Tuning a minibinder against a SprT-like protein

The target was a SprT-like domain-containing protein from Gammaproteobacteria, or possibly one domain of it: MNRSPAPPAIPLLRLKLEALTRLEQYRRQAERHFGRPLPRPRVRWDLRGSSAGQARFPAAGDPEIRFNAQLLADNGEAFIARTVPHELAHVVVHLLHRGRARPHGPEWRAVMILFGADPKRCHDYDLAQVRQRRMRRFSYRCDCRSHRISAIRHNRMLRGQVYLCRHCGGALRPDPDR

The starting design was a minibinder of 77 residues: EGGEPVLDEDDEDDEDDLDEFMAFLARPPTPANIRRARRLFRRFQRGERREDRALERLAQSGRSESELLAILDALAA

Structure prediction before any mutation:
């Protein structure tokens, strides 16, 4: 299964704008609550893979948040409601505590509660959509070569189905080096 | 386009273009003002980073989400 086709430019742009609007709302809320200016983080949309977001704190310059645009496109409001406050809370805690607080400690959890967001550490996005970004492959081998096997065949082999290598005739077996 | 990946840390040029874009959006939405804003936005779209920065400026402008989405629709026309 291929990953989803690239979303049309307008829907992704709309989702990015919605995420950025929500981010600014949370930042203003934190400024009001803590009574001090909180610099706007720079935002990048360059994360890939299964990681949803990352807060970074360069030695010079403003804090930075990196978001995964593919996960935004695939998850919509669920991404915005979970990942946006999660990363901004890291920025807020870093600015207030000069980087001394633990990343998911009591300070971070308090900011998540302020935002009305779930202080759960791990994000539980719809994995079916994430797995559709790439086909799952499983490594098997025979005596002569390695094989990459679809999830369908892998599941059949777990249930006892046997597949033979067309070159050497040997039964495929799981590759322990994988 | 056929541009070169030259190191360009000149945020002042980007900010000038972004300031002009926001200024046209603050004016009455006449066809001329919309055309000028759309022309700038299409230039930002040629550079991935500049498009994203324009969205940041829009989100920071104090406008409502519905206003911002309407603006985005007008820019895409």
């Amino acid at each position: 299964m291929n990953r989803s086709p690239a979303p049309p430019a307008i829907p992704l742009l709309r989702l990015k704008l919605e995420a950025l609007t929500r981010l600014e709302q949370y930042r203003r809320q934190a400024e009001r609550h803590f009574g001090r200016p909180l610099p706007r983080p720079r935002v990048r949309w360059d994360l890939r893979g299964s990681s949803a977001g990352q807060a970074r704190f360069p030695a010079a310059g403003d804090p930075e948040i990196r978001f995964n645009a593919q996960l935004l496109a695939d998850n919509g409001e669920a991404f915005i409601a979970r990942t946006v406050p999660h990363e901004l809370a890291h920025v807020v805690v870093h600015l207030l505590h000069r980087g001394r607080a633990r990343p998911h400690g009591p300070e971070w959890r308090a900011v998540m509660i302020l935002f009305g967001a779930d202080p759960k550490r791990c994000h539980d996005y719809d994995l079916a959509q994430v797995r559709q970004r790439r086909m799952r492959r499983f490594s098997y081998r025979c005596d002569c070569r390695s094989h990459r096997i679809s999830a369908i065949r892998h599941n059949r082999m777990l249930r006892g189905q046997v597949y033979l290598c067309r070159h050497c005739g040997g039964a495929l077996r799981p590759d322990p080096d994988r | 386009e056929g541009g070169e990946p030259v190191l360009d840390e000149d945020d002042e040029d980007d900010e000038d273009d972004l300031d002009e874009f926001m200024a046209f959006l603050a004016r009455p939405p006449t066809p001329a003002n919309i055309r000028r804003a759309r022309r700038l936005f299409r230039r930002f779209q040629r550079g991935e980073r500049r498009e994203d920065r324009a969205l940041e400026r829009l989100a920071q402008s104090g406008r409502s989400e519905s206003e911002l989405l309407a603006i985005l629709d007008a820019l895409a026309a």

The site combined a target helix, where L13, L17 and L20 lay among the charged R14, K16 and E18, with a nearby stretch from R40 to W45. The binder's third helix reached both parts, while its fourth lay against the target helix. Every structure and outcome here reflects a computer's prediction, and none was measured in a lab. Each candidate was made by changing the best binder so far, called the template.

The first candidate combined G47Y, E51Q, L69Y and D73G. In the template, loop residue G47 had no steady contact, E51 touched the target's L13, and L69 and D73 both met the target's R14, the latter through a salt bridge. With these changes, binding was predicted to weaken. Q51 and Y69 kept the same partners and Y47 found none, but the bridge vanished, the binder shifted, and its L68 left the target's L17. The lost charge pair was a plausible cause, though it was not tested alone.

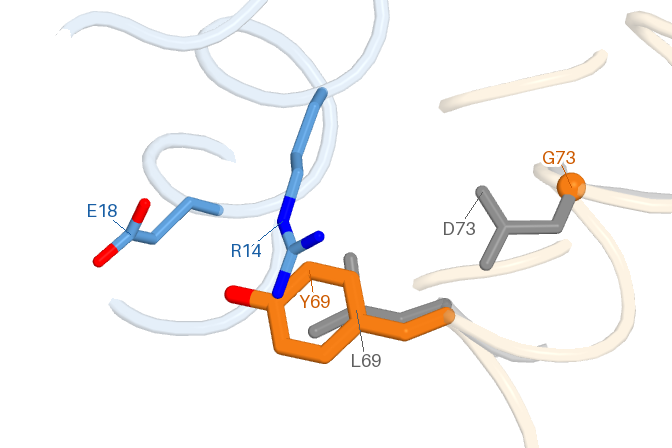
L69Y and D73G near target R14 and E18, with old side chains in gray, new ones in orange and target residues in blue. Only one of the repeated predictions is pictured each time, with dashes for its possible hydrogen bonds; the text follows the consensus of the predictions, so the two can differ.

Next came L55F, E56L, E65D and L69M. The binder's L55 had rested against target L13 and K16, and its E56 had touched target L20 and hydrogen-bonded to the backbone of V43. Its E65 sat near target E18, and its L69 against R14. This candidate's affinity was estimated to be far below the template's. F55 and M69 both gained contact with target L17, and D65 grazed target T21 and Q25, but L56 lost the hydrogen bond and the binder moved. The extra hydrophobic contact may have come at the cost of overall fit.

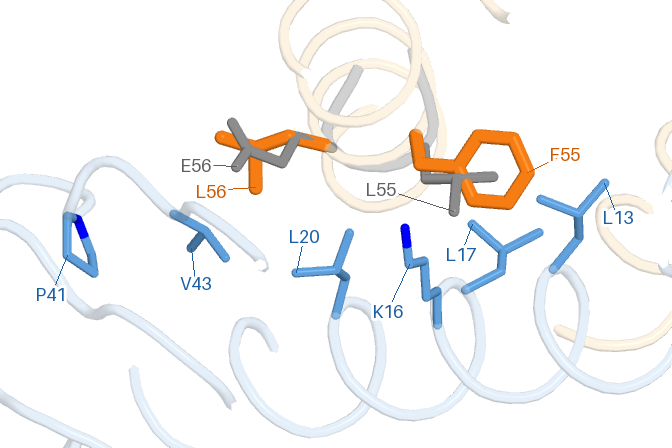
L55F and E56L beside target L13, K16, L17, L20 and V43.

Another candidate carried D52F, L58Y, D73T and A76E. The binder's D52 had formed a salt bridge with target K16 and leaned on W45, while its D73 paired with target R14. L58 only brushed target L17, and A76 had no steady partner. The changes sharply lowered predicted affinity. The binder could no longer be placed reliably, perhaps because both salt bridges to the target helix were removed at once.

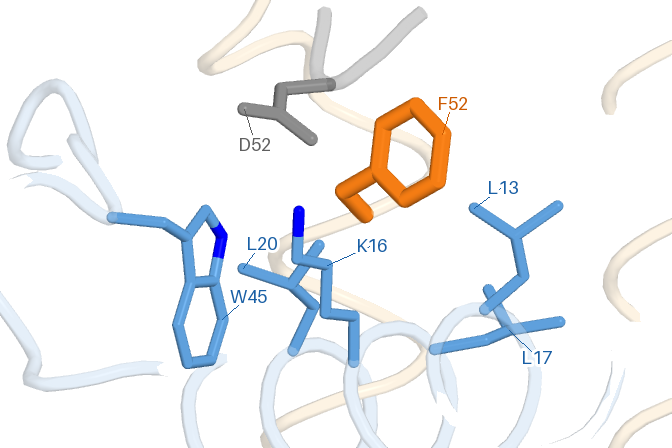
D52F with target K16, W45 and nearby leucines.

Q60M stood alone, replacing a third-helix glutamine that lay against the target's R40. Once it was introduced, the design became a weaker binder in the prediction. Methionine still touched R40, but the binder settled differently. That suggested a preference for a polar side chain here, since methionine cannot reproduce the hydrogen bonding of an amide.

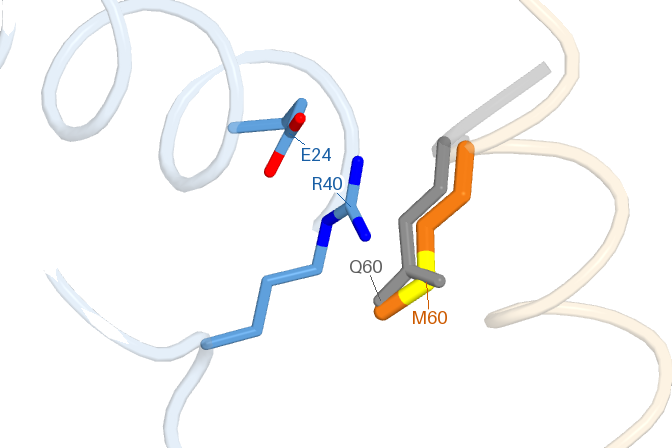
Q60M beside target E24 and R40.

E65L altered a fourth-helix glutamate that sat close to the target's E18, another negative charge. With this change, the hold on the target was expected to strengthen. Leucine settled against target E18 and T21, probably relieving the repulsion while adding nonpolar contact. E65L was carried into the template.

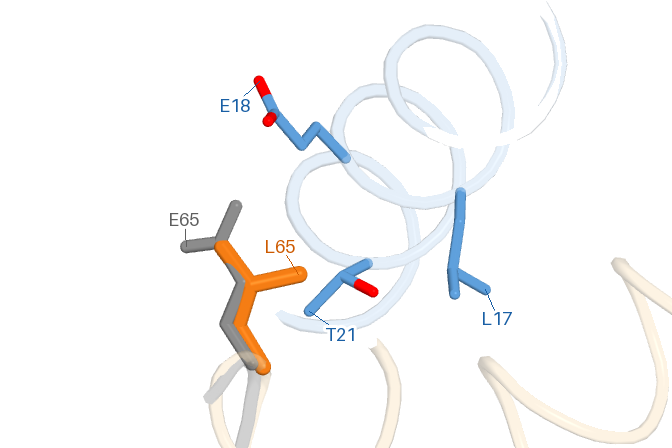
E65L beside target L17, E18 and T21.

E9I, E51A, L68F and L69F followed. In the updated template, loop residue E9 formed a salt bridge with target R44, while E51, L68 and L69 touched target L13, L17 and R14, respectively. Affinity was estimated to be much lower than the template's, and no dependable binding arrangement emerged. Two adjacent phenylalanines may have crowded the target helix, although the lost bridge or the shortened side chain at 51 could also have mattered.

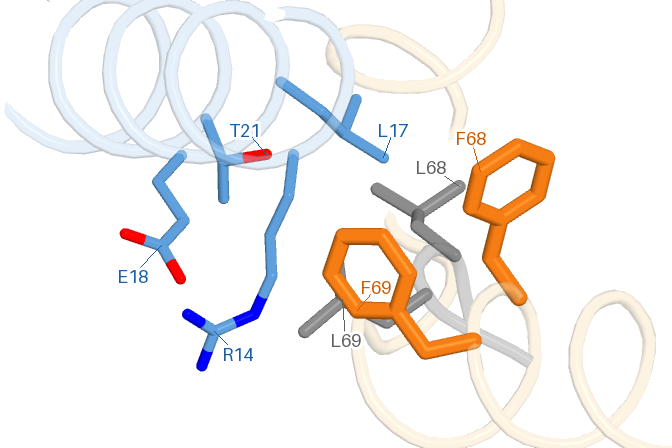
L68F and L69F near target R14, L17, E18 and T21.

The next candidate joined Q45L with L65Q, L69Q and L72W. The binder's Q45 had skimmed target L13. Its L65 met target E18 and T21, its L69 met R14, and its L72 nestled among L13, R14 and L17. Together the changes cut predicted affinity steeply, leaving the binder's position uncertain. Making two leucines polar and greatly enlarging a third likely spoiled the fourth helix's contact face.

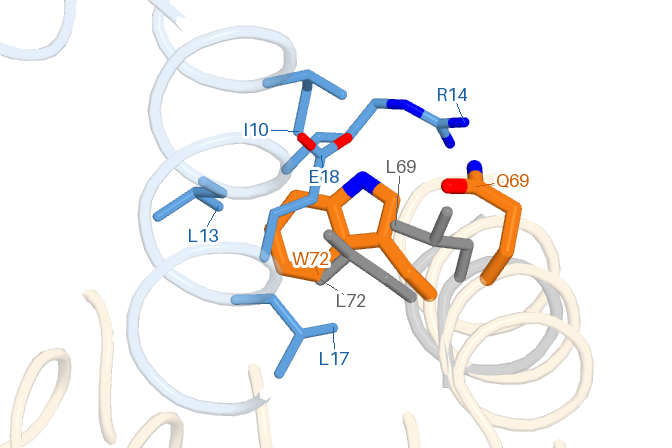
L72W and L69Q with target I10, L13, R14, L17 and E18.

Q45L was then tried by itself, at the same second-helix position on the fringe of target L13. The result was modelled as a weaker binder. The leucine made only glancing contact with target L13 and R159, and the binder shifted. Added hydrophobicity apparently bought no useful packing, though these contacts did not explain the loss.

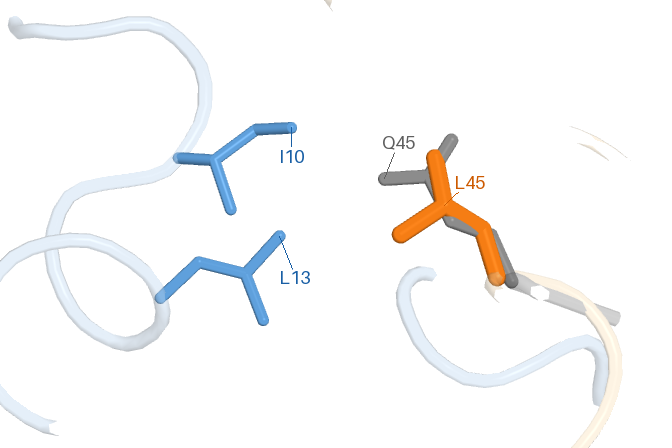
Q45L near target I10 and L13.

L7D put a charge in the binder's opening loop, where the leucine had no lasting contact with the target. Binding was predicted to stay about the same. The aspartate found no partner either, which fitted a position outside the interface, and the template kept L7.

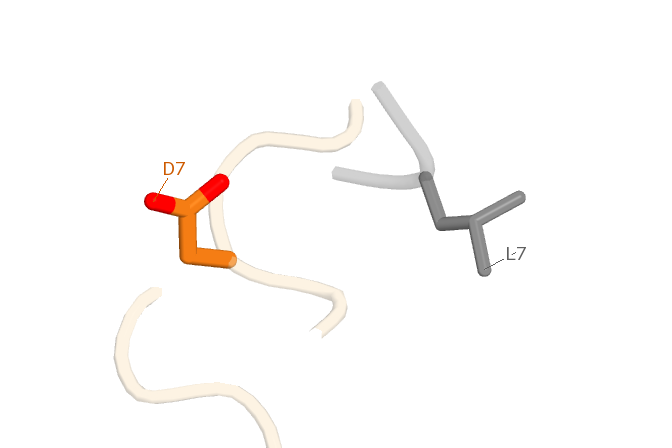
L7D, with no target residue close enough to be drawn.

F41R, E56V, L68Y and L69T came as a group. The binder's F41 had touched target L13, its E56 lay against L20 and V43, and its L68 and L69 met L17 and R14. Estimated affinity fell far below that of the template. With no trustworthy placement, the new contacts could not be read, but bringing charged or more polar groups up to the target's leucines was one possible cause.

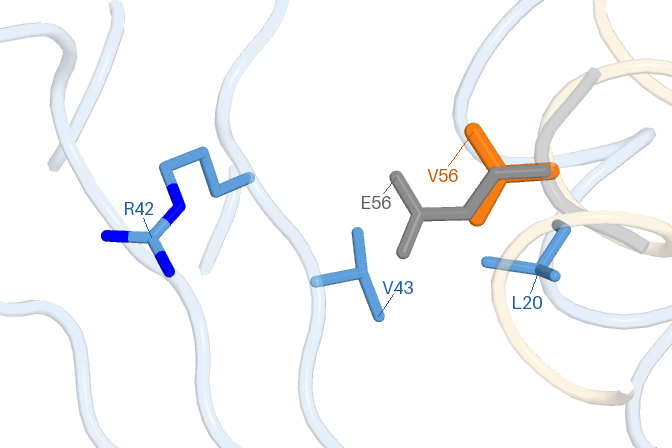
E56V beside target L20, R42 and V43.

Another set comprised R49D, L58I, A59H and G62Q. The binder's R49 had been near the like-charged target R42 and R44, and its A59 sat against target L20. L58 and G62 lightly brushed target L17 and R28. These changes greatly reduced computed affinity and left no clear binding mode. Reversing the charge at 49 looked helpful on paper, but histidine may have been too large for the alanine's space.

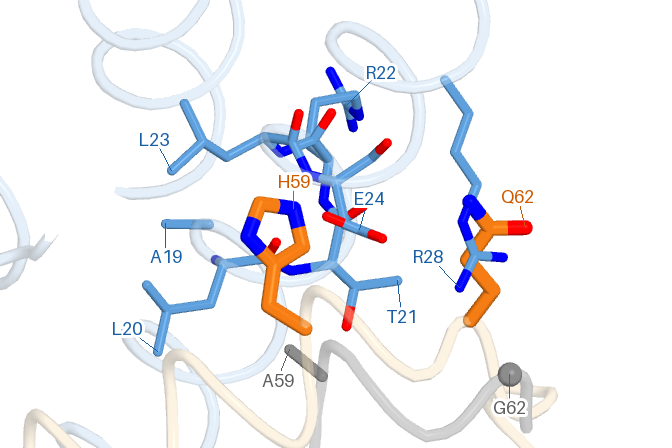
A59H and G62Q near target L20, T21, E24 and R28.

F41V, R49N, E51M and L58K revisited several positions. The binder's F41 and E51 had both touched target L13, its R49 neighbored target R42 and R44, and its L58 grazed L17. With all four in place, the design was predicted to be a far weaker binder, and its position was unresolved. Shrinking F41 and placing lysine at 58 might have disturbed the hydrophobic packing that supported the interface.

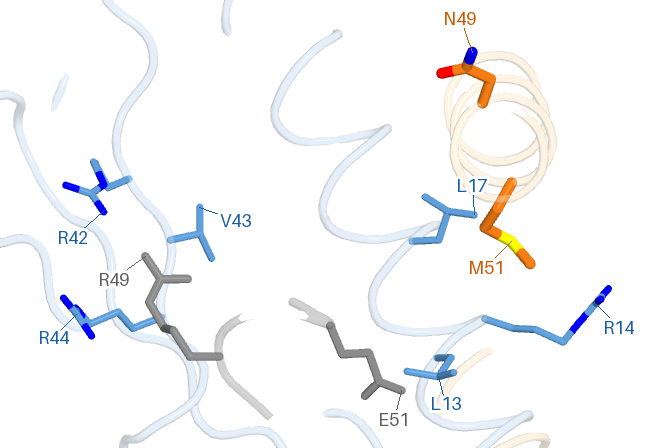
R49N and E51M with target L13, R14, R42 and R44.

The following candidate carried V6D, L7D, E56T and A76M. The binder's V6 and L7 had no steady contacts, its E56 touched target L20 and V43, and its A76 lay against target I10. Binding was expected to strengthen, and all four changes entered the template. M76 reached target L13, T56 only skimmed L20, and the aspartates remained unpaired. The longer methionine may have covered the leucine patch better, but no single change could be credited, and L7D alone had made little difference.

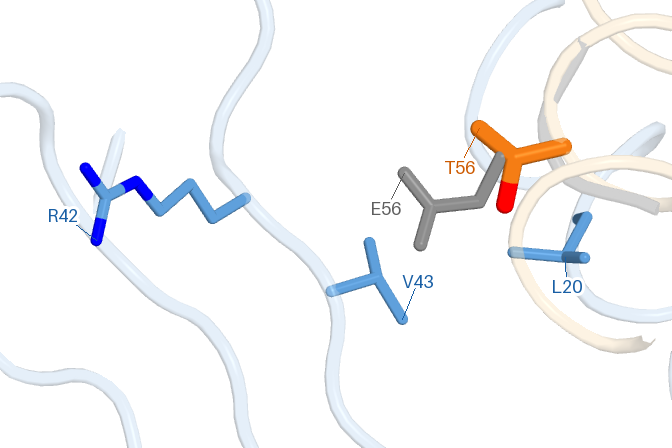
E56T beside target L20, R42 and V43.

Q60R replaced a glutamine that now touched target R40 and made a backbone hydrogen bond to target R28. Its affinity was estimated to be close to the template's, so Q60 stayed. The arginine still lay against R40 and hydrogen-bonded to the backbone of target P41. That polar contact may have offset the cost of bringing two positive charges together.

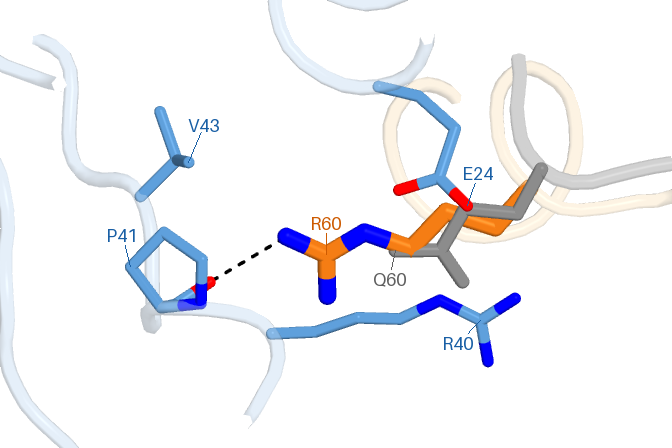
Q60R with target E24, R40, P41 and V43.

P5E, T56R, L65Y and M76A were applied together. The binder's P5 had no steady partner, its T56 grazed target L20, its L65 met E18 and T21, and its M76 touched L13. The combination lowered predicted affinity. E5 stayed free, R56 touched target V43 and bonded to the P41 backbone, Y65 added target L17, and the binder's F41 regained L13. A76, however, made no steady contact. Losing the methionine may have outweighed those gains, though the larger residues at 56 and 65 could have had costs of their own.

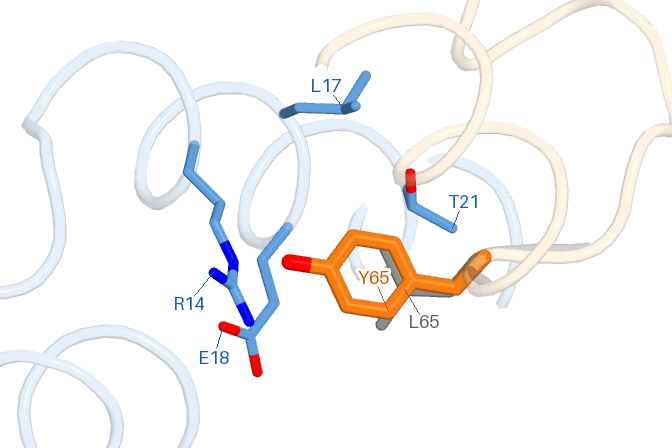
L65Y near target R14, L17, E18 and T21.

E9D shortened a loop residue that had no persistent target contact in this template. The modelled binder became neither appreciably tighter nor weaker. D9 also lacked a partner and kept the same charge, so presumably little changed at the interface. The template retained E9.

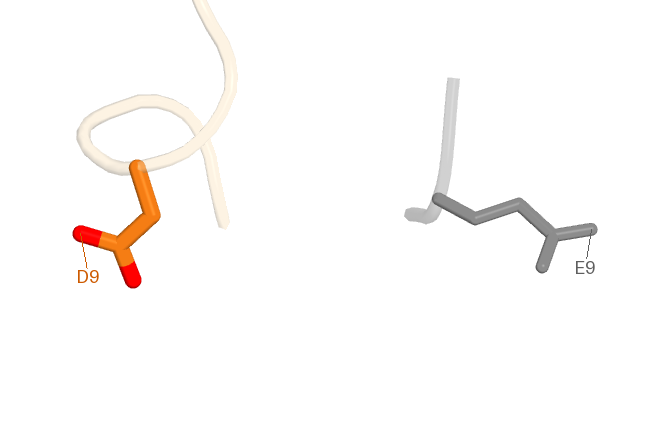
E9D, with no target residue near enough to appear.

I34L altered a second-helix residue that made no steady contact with the target. Binding was predicted to remain essentially unchanged. Leucine likewise stayed out of the interface, consistent with a mild swap between similar side chains, and it was not carried forward.

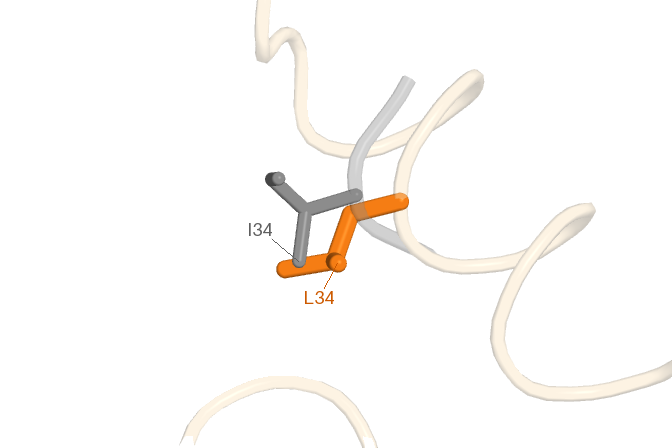
I34L, with no target residue within drawing range.

The best design overall carried V6D, L7D, E56T, E65L and A76M. It had a confidently modelled interface and was predicted to bind far better than the start. Its sequence was: EGGEPDDDEDDEDDEDDLDEFMAFLARPPTPANIRRARRLFRRFQRGERREDRALTRLAQSGRSLSELLAILDALMA

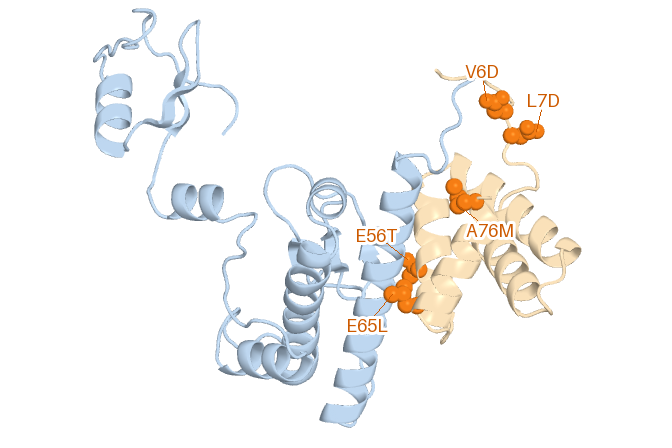
The final complex, with the target in pale blue, the binder in pale orange and side chains that differ from the start as orange spheres.

The predictions favored a binder that covered the target's L13, L17 and L20 with nonpolar side chains of modest bulk. On the binder, that meant leucines at 55, 68 and 72, a small alanine at 59 and, less certainly, methionine at 76, with E51 also touching target L13 and L69 lying along R14. The clearest single lesson was at binder position 65, where leucine suited the neighborhood of target E18 better than glutamate did.

Around that patch, the favored designs kept the binder's D52 and D73 paired with target K16 and R14, and a polar residue at 60 beside target R40. Candidates that removed those salt bridges or put aromatic rings on the contact face fared worse in the predictions, although these changes always came in groups and remained suspects only. Extra hydrophobicity at the rim was also something to avoid, as both Q45L and Q60M lowered predicted affinity on their own.